The target is HicB, the antitoxin of a bacterial toxin–antitoxin pair, and the binder is a nanobody.

Target sequence: MSCKGYHAKVEYDDDAKVFHGRVLGINDVINFEGDCVEELLQAFKDSITDYLAFCKERGEEPEKPFSGKFEVRISPELHEQLYERAAEEGISINKLVNKVLREELA

Starting nanobody: EVQLVESGGGLVQPGGSLRLSCAASGFYFRFAIMSWVRQAPGKGLEWIGRINQSGRTKYNPSLKSLVTISRDNSKNTLYLQMNSLRAEDTATYYCARVYFSSTDYDYWGQGTTVTVSS

The predicted pose of the binder on its target:
Amino acid sequence: MSCKGYHAKVEYDDDAKVFHGRVLGINDVINFEGDCVEELLQAFKDSITDYLAFCKERGEEPEKPFSGKFEVRISPELHEQLYERAAEEGISINKLVNKVLREELA
Amino acid sequence: EVQLVESGGGLVQPGGSLRLSCAASGFYFRFAIMSWVRQAPGKGLEWIGRINQSGRTKYNPSLKSLVTISRDNSKNTLYLQMNSLRAEDTATYYCARVYFSSTDYDYWGQGTTVTVSS
Repeated sequence: MSCKGYHAKVEYDDDAKVFHGRVLGINDVINFEGDCVEELLQAFKDSITDYLAFCKERGEEPEKPFSGKFEVRISPELHEQLYERAAEEGISINKLVNKVLREELA
Repeated sequence: EVQLVESGGGLVQPGGSLRLSCAASGFYFRFAIMSWVRQAPGKGLEWIGRINQSGRTKYNPSLKSLVTISRDNSKNTLYLQMNSLRAEDTATYYCARVYFSSTDYDYWGQGTTVTVSS
């Protein structure tokens, strides 16, 4: 589902007995829910509208989906291995991570 | 940096009540759905309930009569009110930020321990 350029994934939450939605492709968290499709769609639209208004009120730019920037946490051992491999290949850690992810997700 | 810090745990007598707090920072709390979970000694994790961005709650049916979840978005704080506590409610209680479902979390607090005993 989409609204104003934002996309959401929907799953049924069997523990809570609701449809659960999460906006994809941004680091900010925007979750919503509904007991039926109509409520879920309205909750999605309301959440996006509120997010945009909240960002404007605070003078902050709303995050655009799929910026290509995100933070991960990895073990110190894996972090060291990334540095060593990047140095061996003569490339940045950023380029190495992109290479590995592209290969694995292909 | 996302941080979730629980407080309010301690020793309480059977039949007593306790209110736990979870202070959130590093994200726009008001747009997140939050859960409380607990882990009794030697047991697995047990979902207590969740609260959505508008304050609507859903609970584990086995705990529904004993707990109330609320939030204060102006203070970035999540609450768990527990009543009529029993020895089996002894556990470490965690707040967590929901990723996709009530049992799928991307950030957890360190937990606060509640002990119910005479």

The site spans HicB strands bearing H20, R22, N31 and E33, an acidic patch around D13 and D15, and a helix presenting D50, Y51 and F54. Numbering is sequential along each chain, with no antibody scheme applied. All structures and binding outcomes here are computed predictions, not measurements. Each round alters the parent, the best design so far.

## Round 1: Y99W

Y99, in CDR3, rests against HicB's R22. Judged against the parent, the Y99W variant's predicted hold is neither firmer nor looser. Tryptophan keeps that contact and adds a backbone hydrogen bond to target N31, so either ring apparently serves. The parent stays.

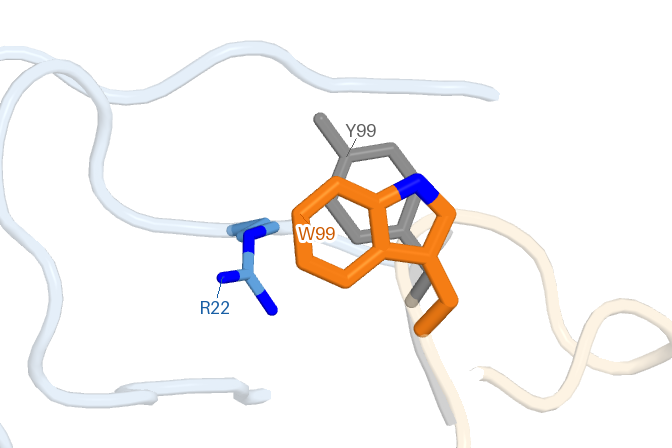
Y99W beside target R22, with the old side chain gray, the new one orange and target residues blue. The close-ups each come from a single predicted structure, whose polar contacts are dashed; the description keeps to bonds found in a majority of the models.

## Round 2: S101R

S101, also in CDR3, lies against target D13. S101R is predicted to leave the nanobody just as able to bind, and is not kept. Arginine forms a salt bridge with target E11, perhaps too exposed to water to add much.

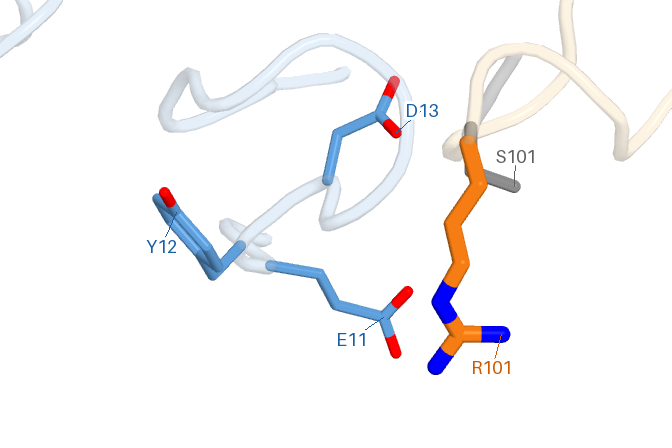
S101R with target E11, Y12 and D13.

## Round 3: R97K

R97, at the base of CDR3, leans on target V29. R97K seems to hurt predicted binding and is dropped. The variant cannot be placed reliably on HicB, so there are no contacts to explain the loss.

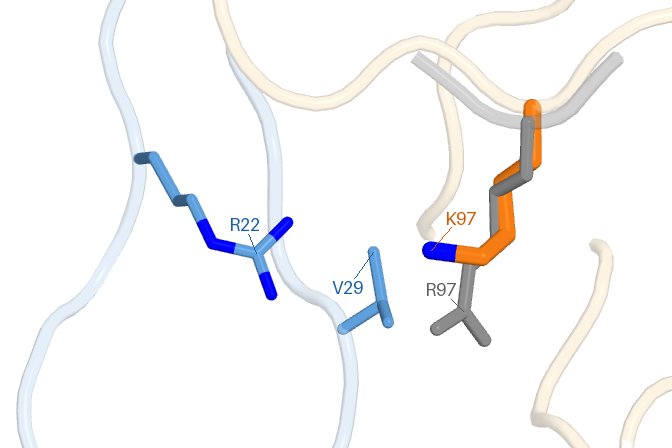
R97K with target R22 and V29.

## Round 4: R30W/S102R

CDR1's R30 pairs with target D50 and touches F54, while CDR3's S102 hydrogen-bonds to target D13. The computed outcome is a loss, and the parent stands.

W30 keeps F54 but gives up the salt bridge. R102 pairs with target D13 and D15, while the nanobody's W47 leaves D15 and A16. Either the missing charge or crowding near the acidic patch could be responsible.

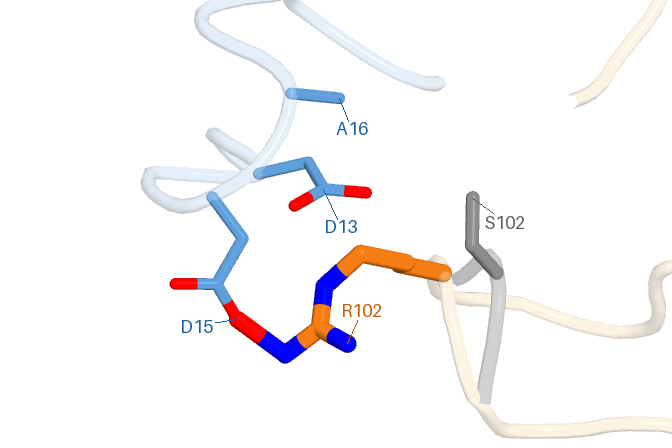
S102R with target D13, D15 and A16.

## Round 5: R50V

R50, in CDR2, makes salt bridges to target D13 and E33. With R50V the modelled grip stays about as it was, and so does the choice of parent. Valine only grazes target A16, but the nanobody's T103 picks up target D15. Either that compensates, or the bridges contribute little.

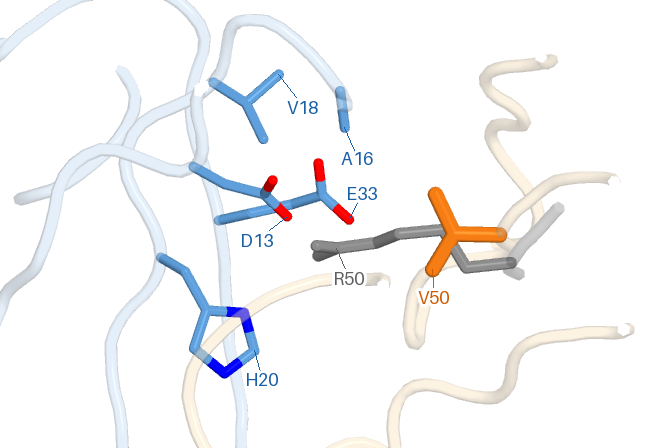
R50V with target D13, A16 and E33.

## Round 6: S101K

S101K again replaces the serine beside target D13. Predicted engagement is comparable to the parent's, and serine remains. Lysine lies against target E11 and D13 without a salt bridge. As with arginine, positive charge here seems to buy nothing.

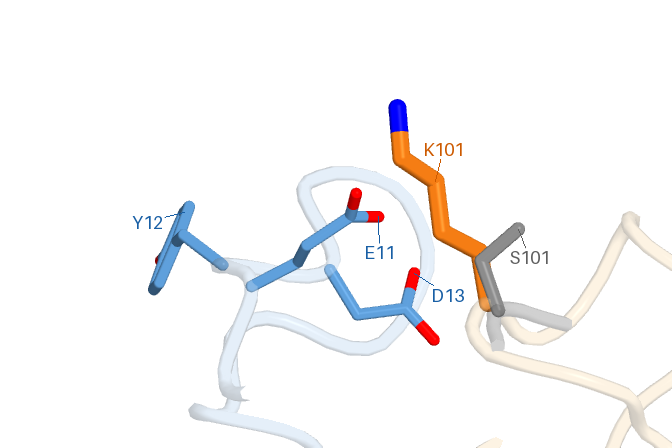
S101K with target E11, Y12 and D13.

## Round 7: A32V

CDR1's A32 only just reaches target V29. The A32V variant's predicted hold is firmer, and it becomes the parent. Valine now sits snugly against V29, although the nanobody's Y28 loses target Y51. The two added methyl groups probably fill a small hydrophobic gap.

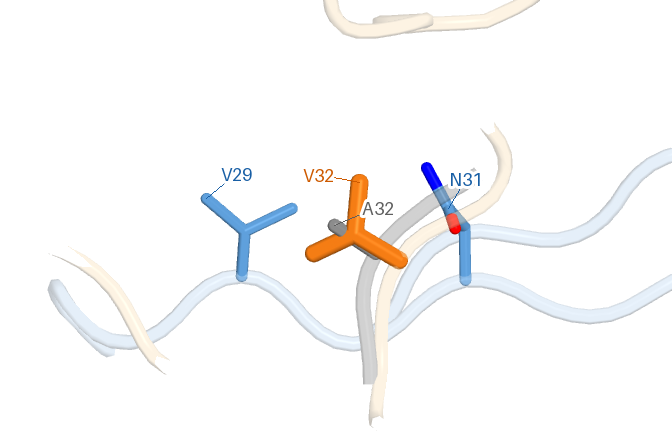
A32V with target V29 and N31.

## Round 8: V98Y

V98, in CDR3, makes a backbone hydrogen bond to target N31. V98Y is expected to leave the nanobody less able to bind, and is set aside. Tyrosine keeps the bond and reaches target H20, but the nanobody's W47 and K58 lose contacts on the D15–A16 loop. The larger ring may push that edge of the interface apart.

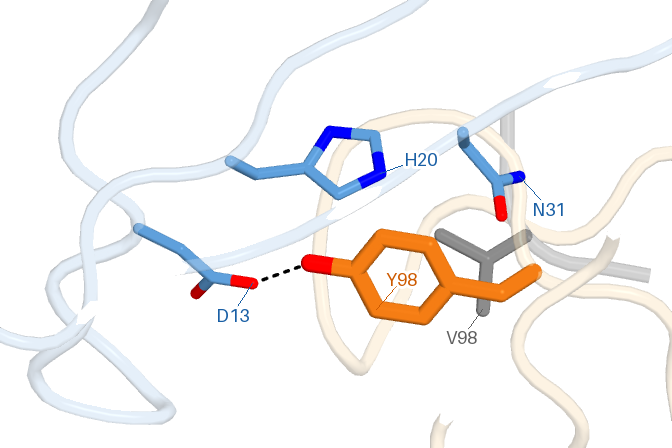
V98Y with target D13, H20 and N31.

## Round 9: F31Y/F100M

CDR1's F31 nestles among target I30, D50, Y51 and F54, pairing backbones with N31. CDR3's F100 touches target K9 and R22. Together the substitutions seem to hurt predicted binding, and neither is kept.

Y31 adds hydrogen bonds to D50 and M100 touches more of the target, yet the nanobody's V98 loses its bond to N31. Burying a hydroxyl may be costly, but so may losing the ring at 100.

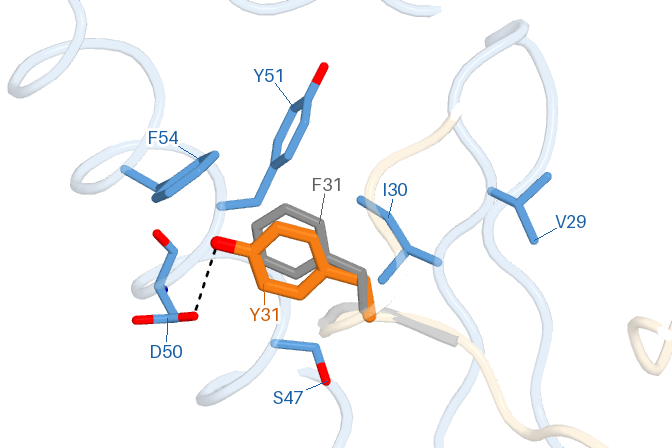
F31Y with target I30, D50, Y51 and F54.

## Round 10: S102G

S102 bonds to target D13 through both backbone and side chain. The computed outcome for S102G is a loss, so serine stays. Only the backbone bond survives, suggesting that the hydroxyl matters, though glycine may also make the loop too flexible.

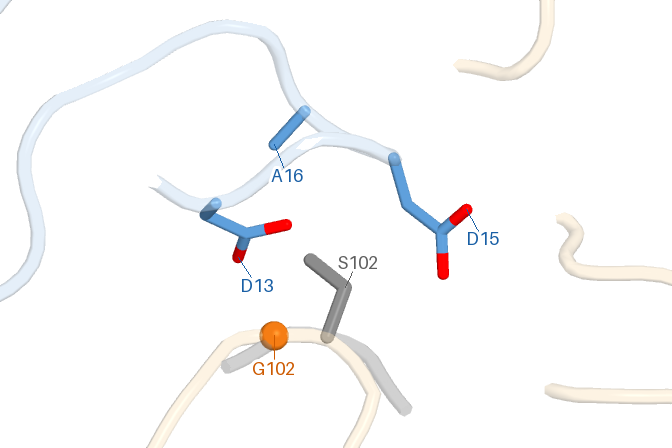
S102G with target D13, D15 and A16.

## Round 11: F31Y/S102K

This pair alters F31, against the target helix, and S102, bonded to target D13. The modelled grip is greatly loosened, and the pair is discarded.

Y31 again bonds to target D50, while K102 touches D13 without either of serine's hydrogen bonds. The nanobody's R50 and Q53 also lose bonds to target H20 and N31. Losing serine plausibly contributes, given round 10, but the substitutions cannot be separated.

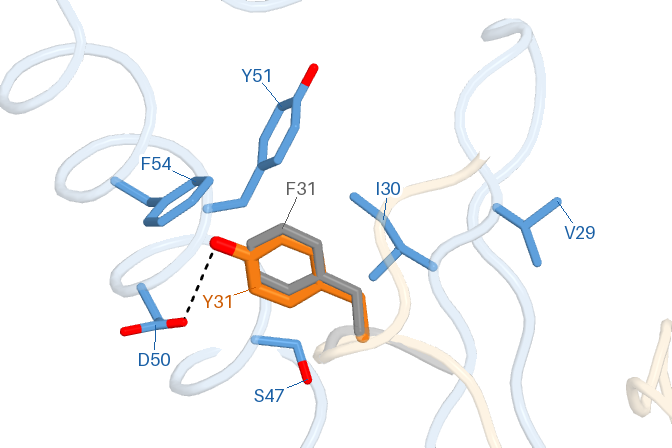
F31Y amid target I30, D50, Y51 and F54.

## Round 12: N52D/R56K

In CDR2, N52 hydrogen-bonds to target E33, and R56 forms salt bridges with E33, D35 and E39. Predicted engagement improves, and both substitutions pass into the parent.

K56 keeps the bridges to D35 and E39, while D52 scarcely meets E33. The nanobody's R50 settles against E33 and gives up its bridge to target D13. With several contacts lost and an acid placed near an acid, the gain has no obvious explanation.

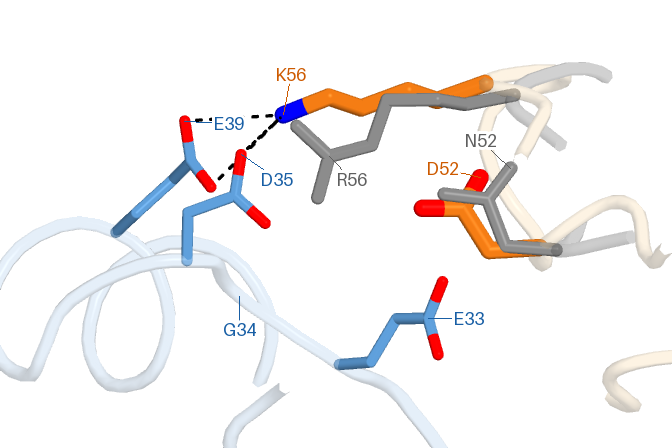
N52D/R56K with target E33, D35 and E39.

## Round 13: F31W

F31W enlarges the ring held among target I30, D50, Y51 and F54. Against the parent, the predicted hold is far looser, so phenylalanine stays. Tryptophan keeps the same neighbours and even bonds to D50, so lost contacts are not the explanation. The pocket may be poorly suited to a larger ring carrying a polar group, which would fit both tyrosine variants too.

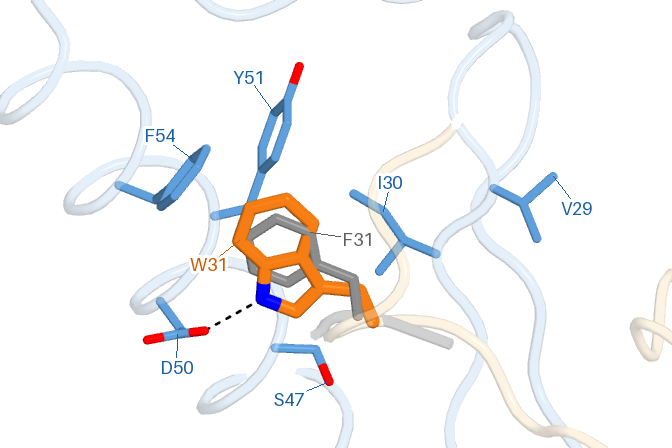
F31W with target I30, D50, Y51 and F54.

## Round 14: R97L

R97L puts a hydrophobic residue where arginine meets target V29. It is predicted to leave the nanobody much less able to bind, and is dropped. Leucine still touches V29, but the nanobody's S102 loses its backbone bond to target D13. Since lysine also fares poorly, arginine's guanidinium group may support the shape of CDR3 in a way that neither charge nor hydrophobicity alone can.

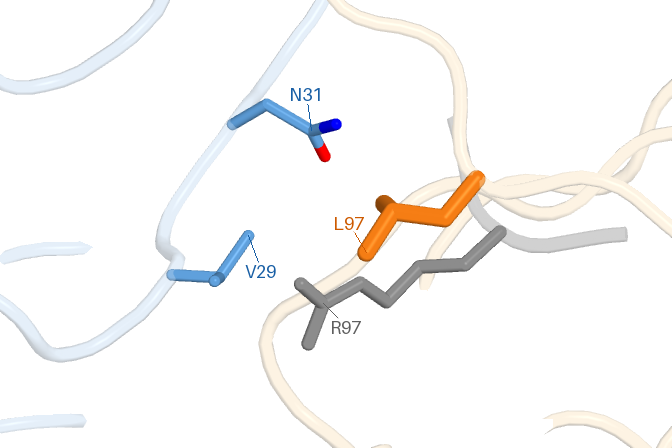
R97L with target V29 and N31.

## Round 15: F29I

The nanobody's F29, in CDR1, has no lasting contact with HicB. F29I seems to help predicted binding and is carried forward. Isoleucine likewise stays off the target, but the nanobody's Q53 gains a bond to the backbone of target E33, while its Y28 lets go of target D28 and E60. The effect is presumably indirect, through how CDR1 sits.

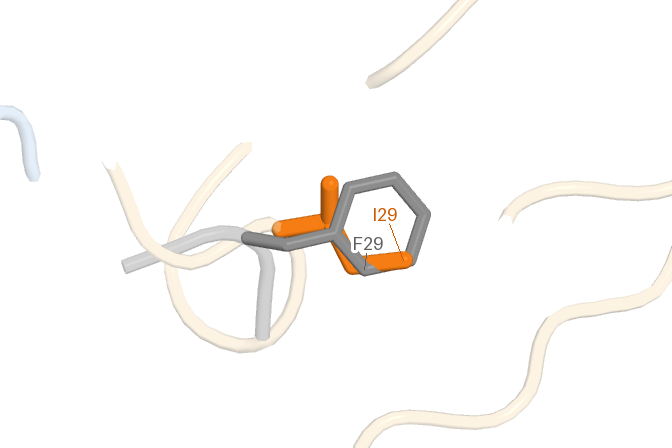
F29I, with no target residue close enough to draw.

## Round 16: R30E/Q53V

R30 pairs with target D50 and touches F54, while CDR2's Q53 lies on target F32 and bonds to the E33 backbone. The computed outcome is a large loss, and the parent stands.

E30 still touches F54 but replaces a salt bridge with a like charge. V53 has no side-chain hydrogen bonds to offer and merely brushes the target. Either change could account for the loss.

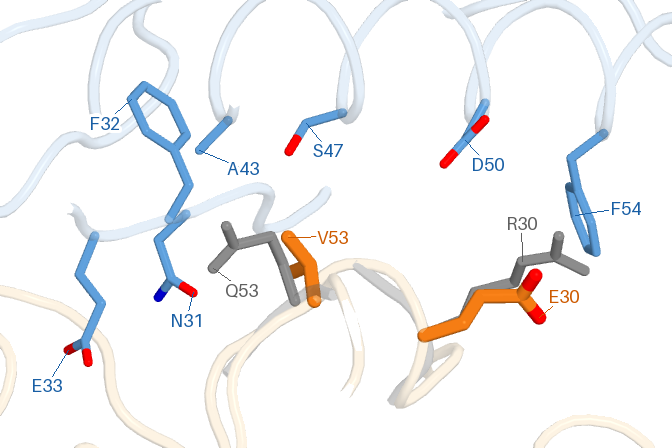
R30E/Q53V with target F32, E33, D50 and F54.

## Round 17: Y99R

Y99 now rests on target R22 and V29, with a backbone bond to H20. Y99R loosens the modelled grip and is not adopted. Arginine loses that packing and brings positive charge close to R22, and the nanobody's S102 loses its bonds to H20. Repulsion is a likely cause, consistent with the tolerance of neutral tryptophan here.

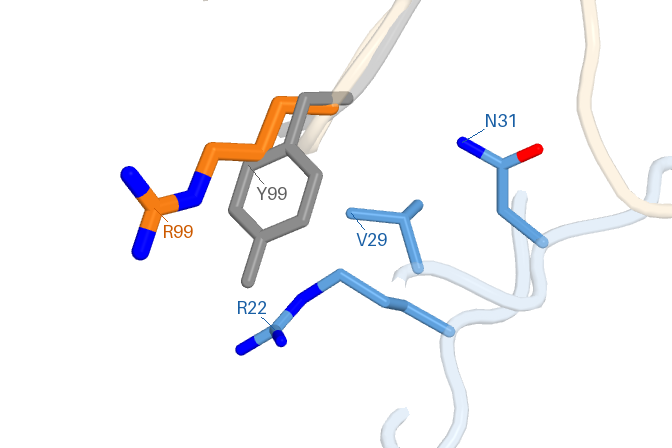
Y99R with target R22, V29 and N31.

## The resulting design

The best design carries F29I/A32V/N52D/R56K and is predicted to bind far better than the starting nanobody, with a confidently modelled interface.

Final sequence: EVQLVESGGGLVQPGGSLRLSCAASGFYIRFVIMSWVRQAPGKGLEWIGRIDQSGKTKYNPSLKSLVTISRDNSKNTLYLQMNSLRAEDTATYYCARVYFSSTDYDYWGQGTTVTVSS

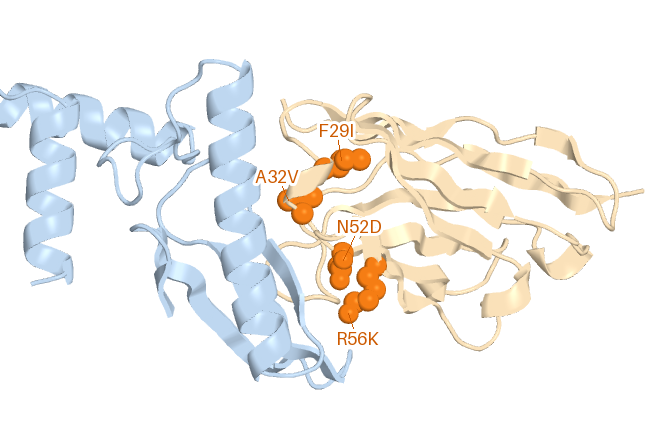
The final complex, with HicB pale blue, the nanobody pale orange and side chains that differ from the start as orange spheres.

## What HicB wants from a binder

In CDR1, the predictions favor phenylalanine at 31 against target I30, Y51 and F54, valine at 32 against target V29, and isoleucine at 29 away from the contact surface. In CDR3 they favor arginine at 97, compact valine at 98, an aromatic ring at 99 beside target R22, and serine at 102 near target D13.

They also favor arginine at 30 facing target D50, glutamine at 53 by the E33 backbone, and aspartate at 52 with lysine at 56 near target E33 and E39, although these preferences rest on paired substitutions only.

The predictions argue against larger rings at 31, bulk at 98, positive charge at 99, and replacing R97 or S102. Although much of the site is acidic, adding a basic residue at 101 or removing one at 50 changes little. A close fit appears to matter more here than extra salt bridges or hydrogen bonds.